Tuning a minibinder against a Rhodococcus sigma factor

The starting design is a helical minibinder of 73 residues that lays its first three helices against a mostly helical face of a Rhodococcus sigma factor. Every structure and outcome here is computed, and none is measured in a laboratory.

Starting design: SNYSPEDLALVLEYLRGAGVGAEQIAEFARHFEQYPPELQERIARFLRRLLRAELGDEALEEAEAIRRRRRRQ

Target, possibly a single domain of the protein: MVKADPDDHLVAVLCSVFSGSRAAFAEFYDRTSPWVCDLLMQMFGDQRVSDELARSVYREVWACAPEYKTENGSPTAWVIMIAHRRAIEKIRSPPSARGFMVLSGGLRIG

In silico complex, binder last:
């Protein structure tokens, strides 16, 4: 490689997820979920909201691993952008439709 | 010491350094600009840590050097 790709291993892990490997999915989760959960806690300050969103993020990872391309960023950056998008969708959803509220210390009810 | 609003450019450079495409960066920026300053600071520090972990100190230093040049001009 002309440039050492810092995520070559995680790209290979995602390829294995694409092939249906649950072990690869667990490894991807183990390597990336601290980042995902940290971001969501920074945004919401609420463990239960963050855990729910993280679950939705990884459901999307499982469903959309075939759609990952290096132009989406590193695998970790890719999943962080998914997490951010789902966080924004949660804020924009009517509270009655989702039953959630943006809590103090994070984003306002919008 | 404290994060400033000018660090939006730095945040975008962190994302670019991680290889995120321009369309995703632009959408992120639109939302980021609306966040309270305290949240902006937390997210910026988060992205700095992510870039360092992913691409190492050289990529981080390059992103920060670009920001310093733009501030001086």
């Amino acid at each position: 490689m002309v440039k050492a790709d810092p995520d070559d291993h995680l790209v290979a892990v995602l390829c294995s997820v694409f092939s249906g490997s649950r072990a690869a999915f667990a490894e991807f989760y183990d390597r990336t979920s601290p980042w995902v959960c940290d971001l969501l806690m920074q945004m919401f300050g609420d463990q239960r909201v963050s855990d729910e969103l993280a679950r939705s993020v990884y459901r999307e990872v499982w469903a959309c691993a075939p759609e990952y391309k290096t132009e989406n960023g590193s695998p970790t950056a890719w999943v962080i952008m998914i997490a951010h998008r789902r966080a924004i969708e949660k804020i924009r959803s009517p509270p009655s439709a989702r039953g959630f509220m943006v809590l103090s210390g994070g984003l306002r009810i919008g | 010491s404290n994060y400033s609003p000018e660090d939006l450019a730095l945040v975008l450079e962190y994302l670019r350094g991680a290889g995120v495409g321009a369309e995703q960066i632009a959408e992120f920026a639109r939302h980021f600009e609306q966040y309270p300053p305290e949240l902006q600071e937390r997210i910026a520090r988060f992205l700095r840590r992510l870039l360092r972990a992913e691409l190492g100190d050289e990529a981080l230093e390059e992103a920060e050097a670009i920001r310093r040049r733009r501030r001086r001009q």

On binder helix 3, F46 sits among target W35, D38, L39 and I80, while R49 forms a salt bridge with target D38. Binder L15, V20 and F28 gather around target M81, and binder H31 and Y35 meet target H84 and I88. The end of helix 1 and the following loop make backbone hydrogen bonds to target E71, G73 and S74. Below, residues belong to the binder unless marked as the target's. Each mutant is compared with the working design, the best one so far.

1. What does F46→Y/E54→W do in helix 3? The mutant ranks far worse, and the model cannot place it reliably. F46 had occupied a largely nonpolar site, and E54 had hydrogen-bonded to target S74 and T76. Burying a hydroxyl or replacing a polar partner with a bulky ring could each be costly.

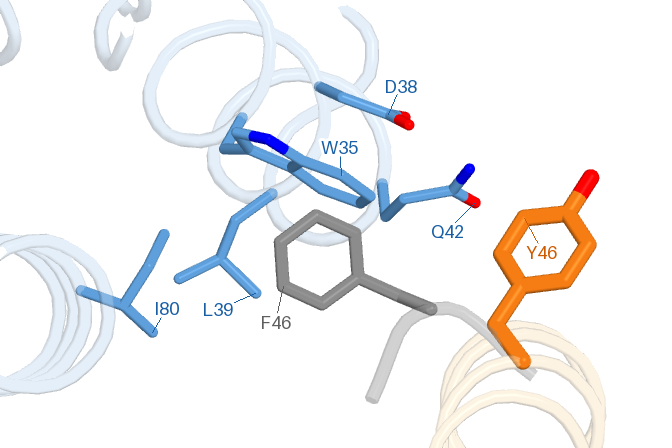
F46→Y overlaid on the earlier pose near target W35, L39 and I80, with the old side chain gray, the new one orange and target residues blue. Only one of the repeated predictions is pictured each time, with dashes for its possible hydrogen bonds; some don't hold up in repeat predictions, and the text doesn't count them.

2. How does G19→T/L39→T fare, in the first loop and helix 3? By the model it is far less likely to bind, with no dependable pose. G19 had bonded to the backbone of target G73, and L39 had rested against target M43 and L107. Branched threonine may strain the loop or cover the nonpolar patch poorly.

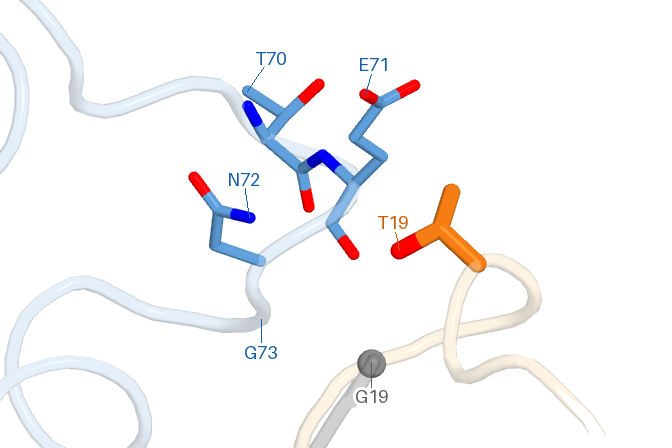
G19→T overlaid on the earlier pose beside target T70, E71, N72 and G73.

3. Where does F46→Y/R49→A rank? It ranks far worse, and its placement is uncertain. Alanine cannot reproduce the salt bridge from R49 to target D38 or its packing against target W35. Tyrosine at 46 now appears in two poor mutants, which casts suspicion on the hydroxyl without isolating it.

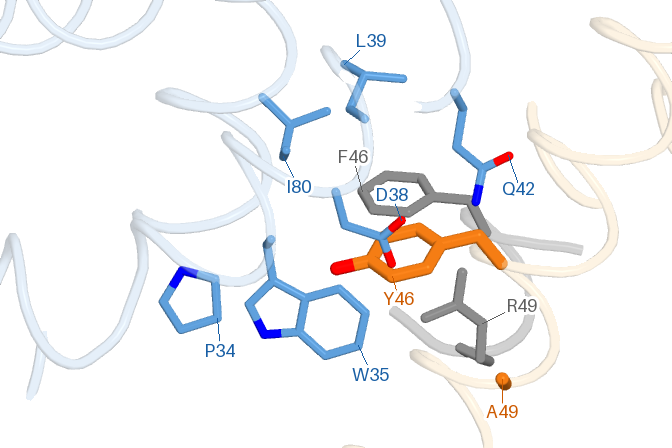
F46→Y/R49→A overlaid on the earlier pose near target W35, D38, L39 and I80.

4. What follows from R42→K/L55→E, both in helix 3? Predicted binding becomes far less likely, and no clear pose emerges. R42 had hydrogen-bonded to the backbone of target Q42, while L55 had no stable target contact. Lysine keeps the charge with less reach, and glutamate might disturb the binder's own packing.

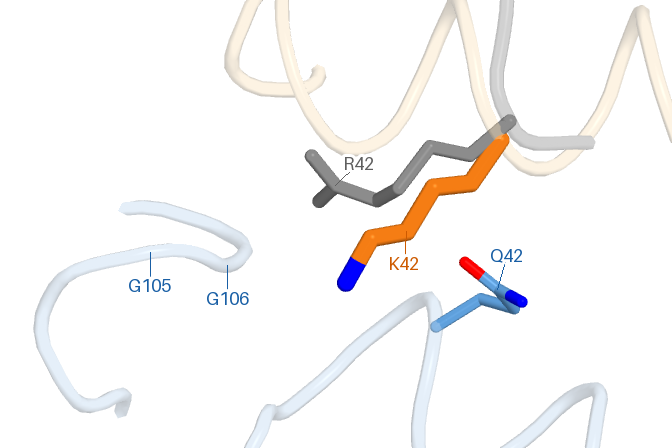
R42→K overlaid on the earlier pose near target Q42, G105 and G106.

5. How does the model judge the smaller side chains of I43→V/L55→S? The mutant ranks worse. Position 43 loses a glancing contact with target M43, and 55 still has no steady partner. Elsewhere Y14 gains packing against target A77, and E62 against target W35. These contacts do not explain the decline, though serine may weaken helix 3.

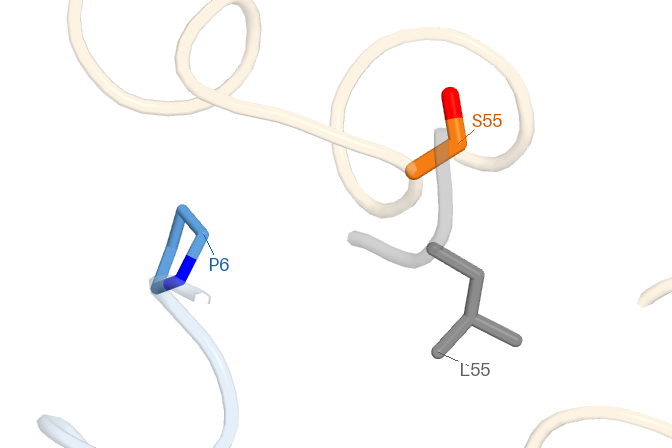
L55→S shown with target P6.

6. What happens with A18→R/Y35→L, in helix 1 and the loop after helix 2? It ranks far worse. R18 keeps the backbone bond to target S74 and adds contacts, including salt bridges to target D5 and D7, but E54 loses its bond to target S74. L35 retains target I88 while giving up target H84 and L107. New salt bridges evidently do not guarantee a better rank.

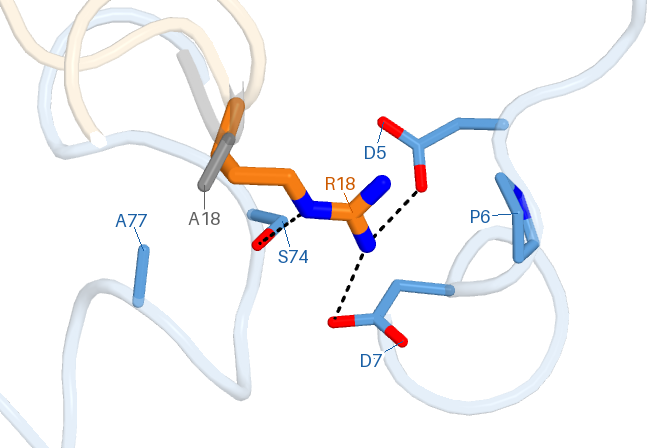
A18→R among target D5, D7, S74 and A77.

7. What does Q34→L/I43→V do in helices 2 and 3? The mutant ranks better and becomes the working design. Neither residue at 34 holds a steady target contact, and V43 only grazes target L39 and M43. Y14 gains target A77 as V20 loses target M81. The contacts offer no clear explanation, although the helices may settle differently.

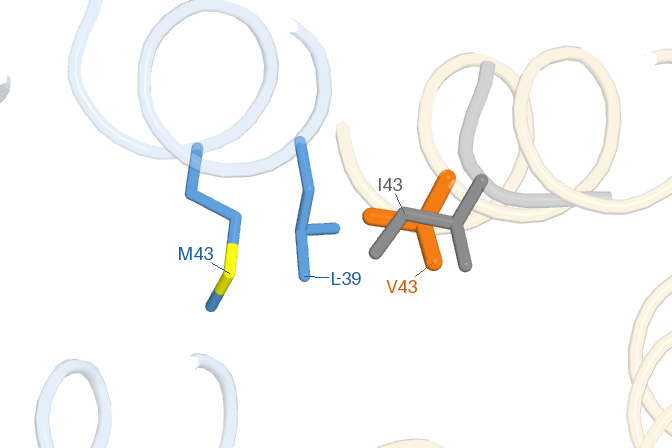
I43→V beside target L39 and M43.

8. How does F32→H/F46→V compare? It is less likely to bind, by the model. Position 32, in helix 2, has no lasting target contact either way. V46 reaches target D38, L39 and Q42 but no longer target W35 or I80. Valine is probably too small for this site, though histidine could also unsettle the fold.

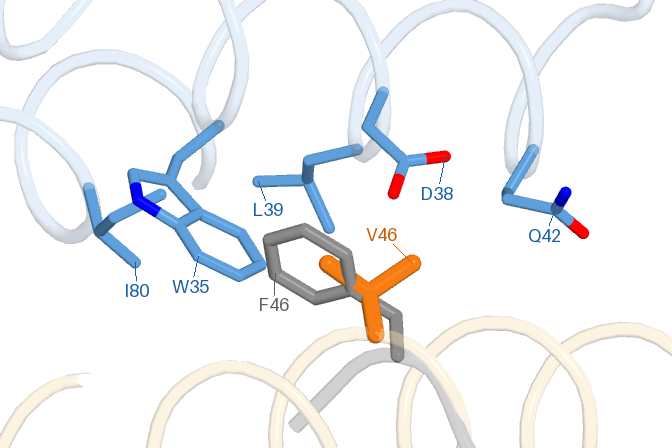
F46→V among target W35, D38, L39, Q42 and I80.

9. What comes of Y35→N/F46→W? The ranking is far worse. N35 keeps the hydrogen bond to target H84 but sheds tyrosine's packing against target M43, H84 and I88. W46 keeps phenylalanine's partners and adds target Q42, yet the binder shifts, and H31, R42 and L50 each lose packing. The larger ring may displace the helix while the smaller loop residue leaves nonpolar surface bare.

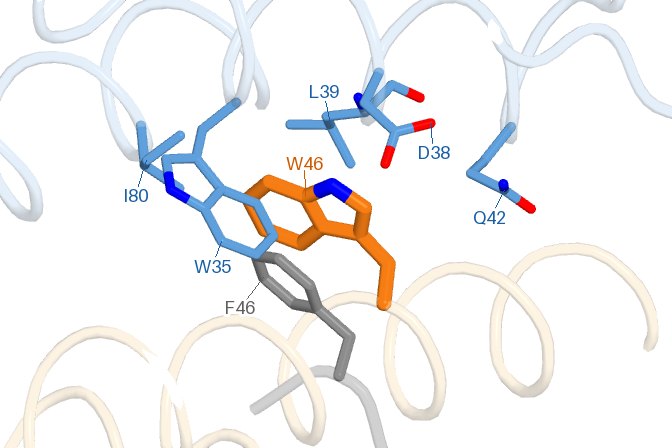
F46→W among target W35, D38, L39, Q42 and I80.

10. How does helix 3 respond to L50→I/E54→T? The model finds binding far less likely and offers no trustworthy pose. L50 had lain against target W35, T76 and I80, and E54 had bonded to target S74. Both replacements branch close to the backbone, which tends to disfavor a helix and may spoil the fit.

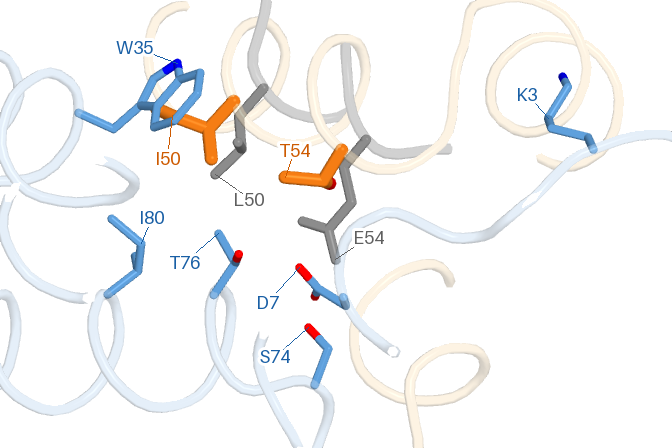
L50→I/E54→T near target D7, W35, S74, T76 and I80.

11. Where does G19→N/A53→E land? It ranks far worse. N19, like glycine, only brushes the target stretch from T70 to G73, now also grazing target K3. E53 still rests against target W35. The contacts say little, but a charged group may suit that ring less well than alanine's methyl does.

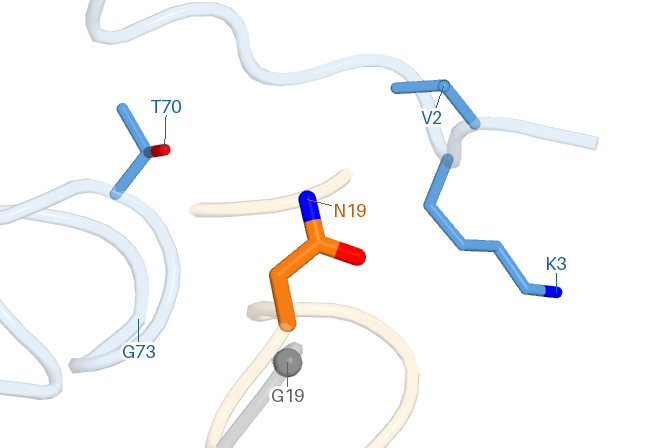
G19→N near target V2, K3, T70 and G73.

12. What is the effect of Y35→L/I66→L? This mutant is more likely to bind, by the model, and is carried forward as the working design. L35 gives up target H84, hydrogen bond included, but keeps target M43 and I88, which suit a nonpolar side chain. Packing appears between V20 and target M81, Q24 and target N72, and L34 and target R92. Position 66, in helix 4, has no steady target contact but may contribute through the fold.

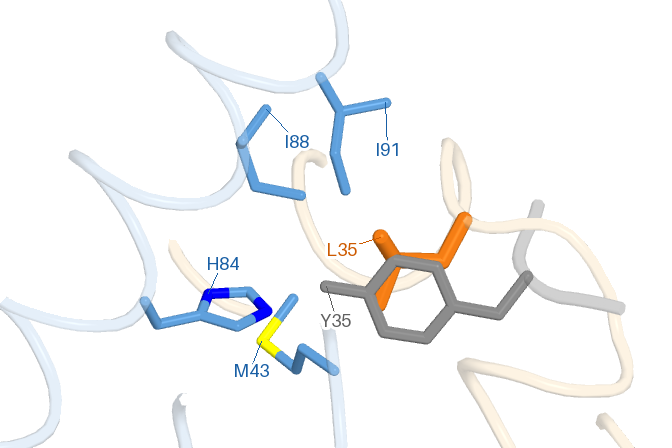
Y35→L beside target M43, H84, I88 and I91.

13. How does Q24→H/R42→D fare in helices 2 and 3? It ranks far worse, with no reliable placement. Q24 had packed against and hydrogen-bonded to target N72, and R42 had bonded to the backbone of target Q42. Histidine may not match glutamine's geometry, and aspartate could be unwelcome near a backbone carbonyl.

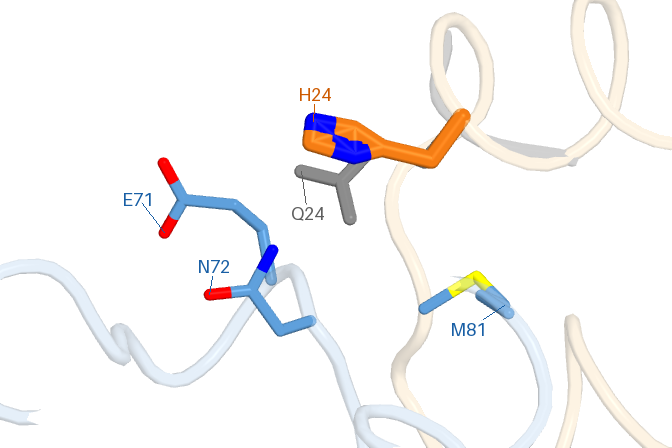
Q24→H overlaid on the earlier pose near target E71, N72 and M81.

14. What about A18→Q/F28→M, in helices 1 and 2? Modelled binding is far less likely, and the pose is unresolved. A18 had bonded to target S74 through its backbone, and F28 had covered target M81 and H84. Flexible methionine may be a poor substitute for a flat ring, or glutamine may crowd the target loop.

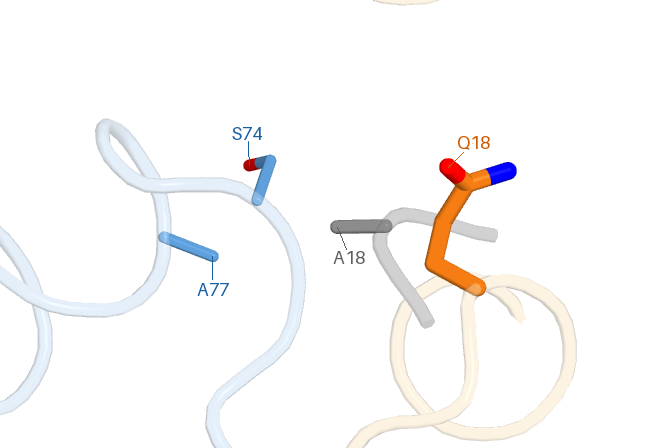
A18→Q overlaid on the earlier pose beside target S74 and A77.

15. How does F28→H/E54→S rank? It comes out far worse. H28 keeps target M81 but loses target H84, and S54 no longer bonds to target S74. L34 and L35 also part from target R92 and I88, respectively. Any relief from removing a negative charge near target D7 seems outweighed by these losses.

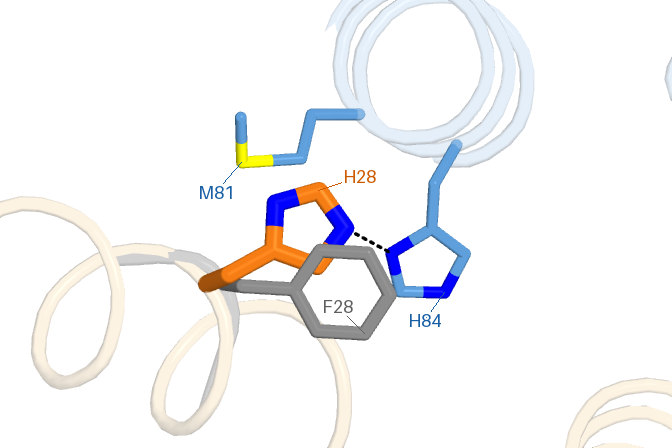
F28→H beside target M81 and H84.

16. What does the model make of F28→Y/E54→P? It rates binding far less likely and cannot settle on a pose. Proline removes the side chain that bonded to target S74 and probably disrupts helix 3. The added hydroxyl near target M81 and H84 cannot be judged separately.

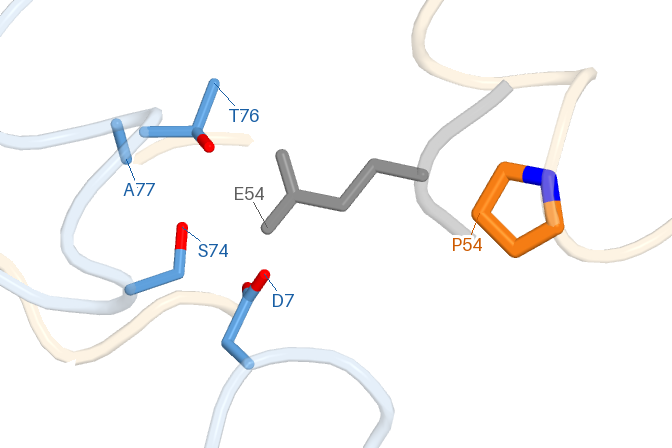
E54→P overlaid on the earlier pose near target D7, S74, T76 and A77.

17. What results from Y14→W/A53→Q, in helices 1 and 3? The mutant ranks far worse. W14 still meets target A77 and Q53 still meets target W35, but Q24 loses target N72 and L50 loses target T76. The larger side chains may keep their own partners while easing other parts of the interface apart.

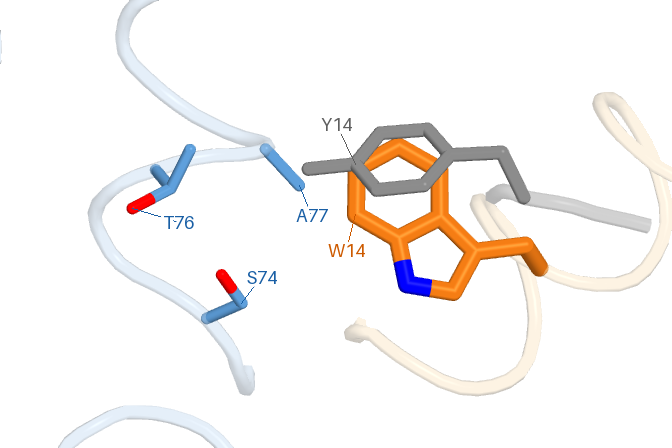
Y14→W near target S74, T76 and A77.

18. How does A18→R/R49→Q compare? By the model, it is far less likely to bind. R18 again pairs with target D5 and D7, while Q49 loses the salt bridge to target D38. Q24 also loses target N72, and V43 loses target L39. Every mutant with a larger residue at 18 has fared badly, suggesting a preference for alanine, though each has a second substitution.

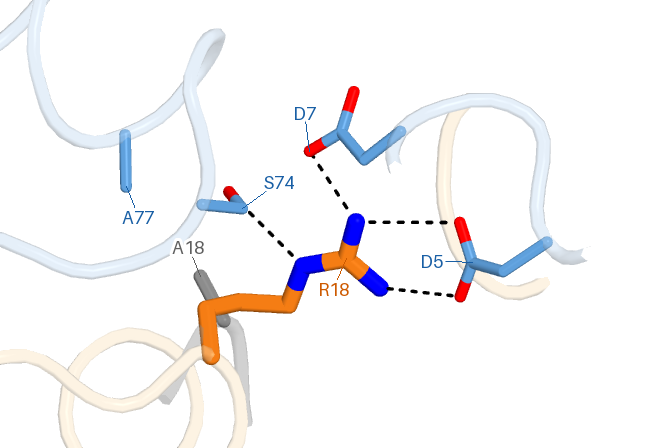
A18→R near target D5, D7, S74 and A77.

19. What does G19→R/R42→Q change? The rank is about the same, so the working design stays. R19 only skims target T70 and G73. Binder Q42 loses arginine's backbone hydrogen bond to target Q42 and makes only light contact, while V43 loses target L39. Apparently neither glycine at 19 nor arginine at 42 is essential, so earlier declines may reflect the particular replacements or their accompanying substitutions.

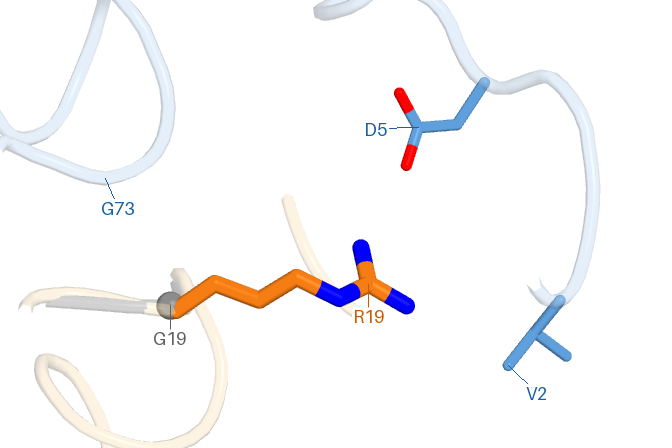
G19→R near target V2, D5 and G73.

The best design is mutant 12, which carries Q34→L/Y35→L/I43→V/I66→L. It ranks far better than the start, and its interface is predicted with confidence.

Final design: SNYSPEDLALVLEYLRGAGVGAEQIAEFARHFELLPPELQERVARFLRRLLRAELGDEALEEAEALRRRRRRQ

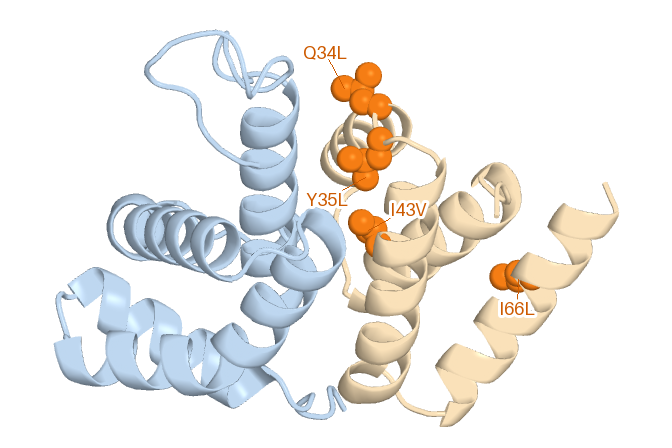
The final complex, with the target pale blue, the binder pale orange and the side chains that differ from the start as orange spheres.

The predictions favor a binder that covers this target's nonpolar surface with closely fitting side chains. That means phenylalanine at 46 against target W35, L39 and I80, with L50 and a small A53 beside target W35. It also means phenylalanine at 28 against target M81 and H84, with L15 and V20 joining it on target M81. Leucine at 35 meets target M43 and I88, leucine at 34 meets target R92, and valine at 43 meets target L39 and M43, although no mutant isolates their benefits.

Around this core, the predictions favor keeping R49 paired with target D38, Q24 and E54 hydrogen-bonded to target N72 and S74, and the backbone bonds from A18 and G21 to target S74 and E71. Positions 19 and 42 allow some variation. With the caution that substitutions always come in pairs here, the predictions disfavor resizing or adding polarity to the rings at 28 and 46, enlarging 18 or 53, and placing proline in helix 3.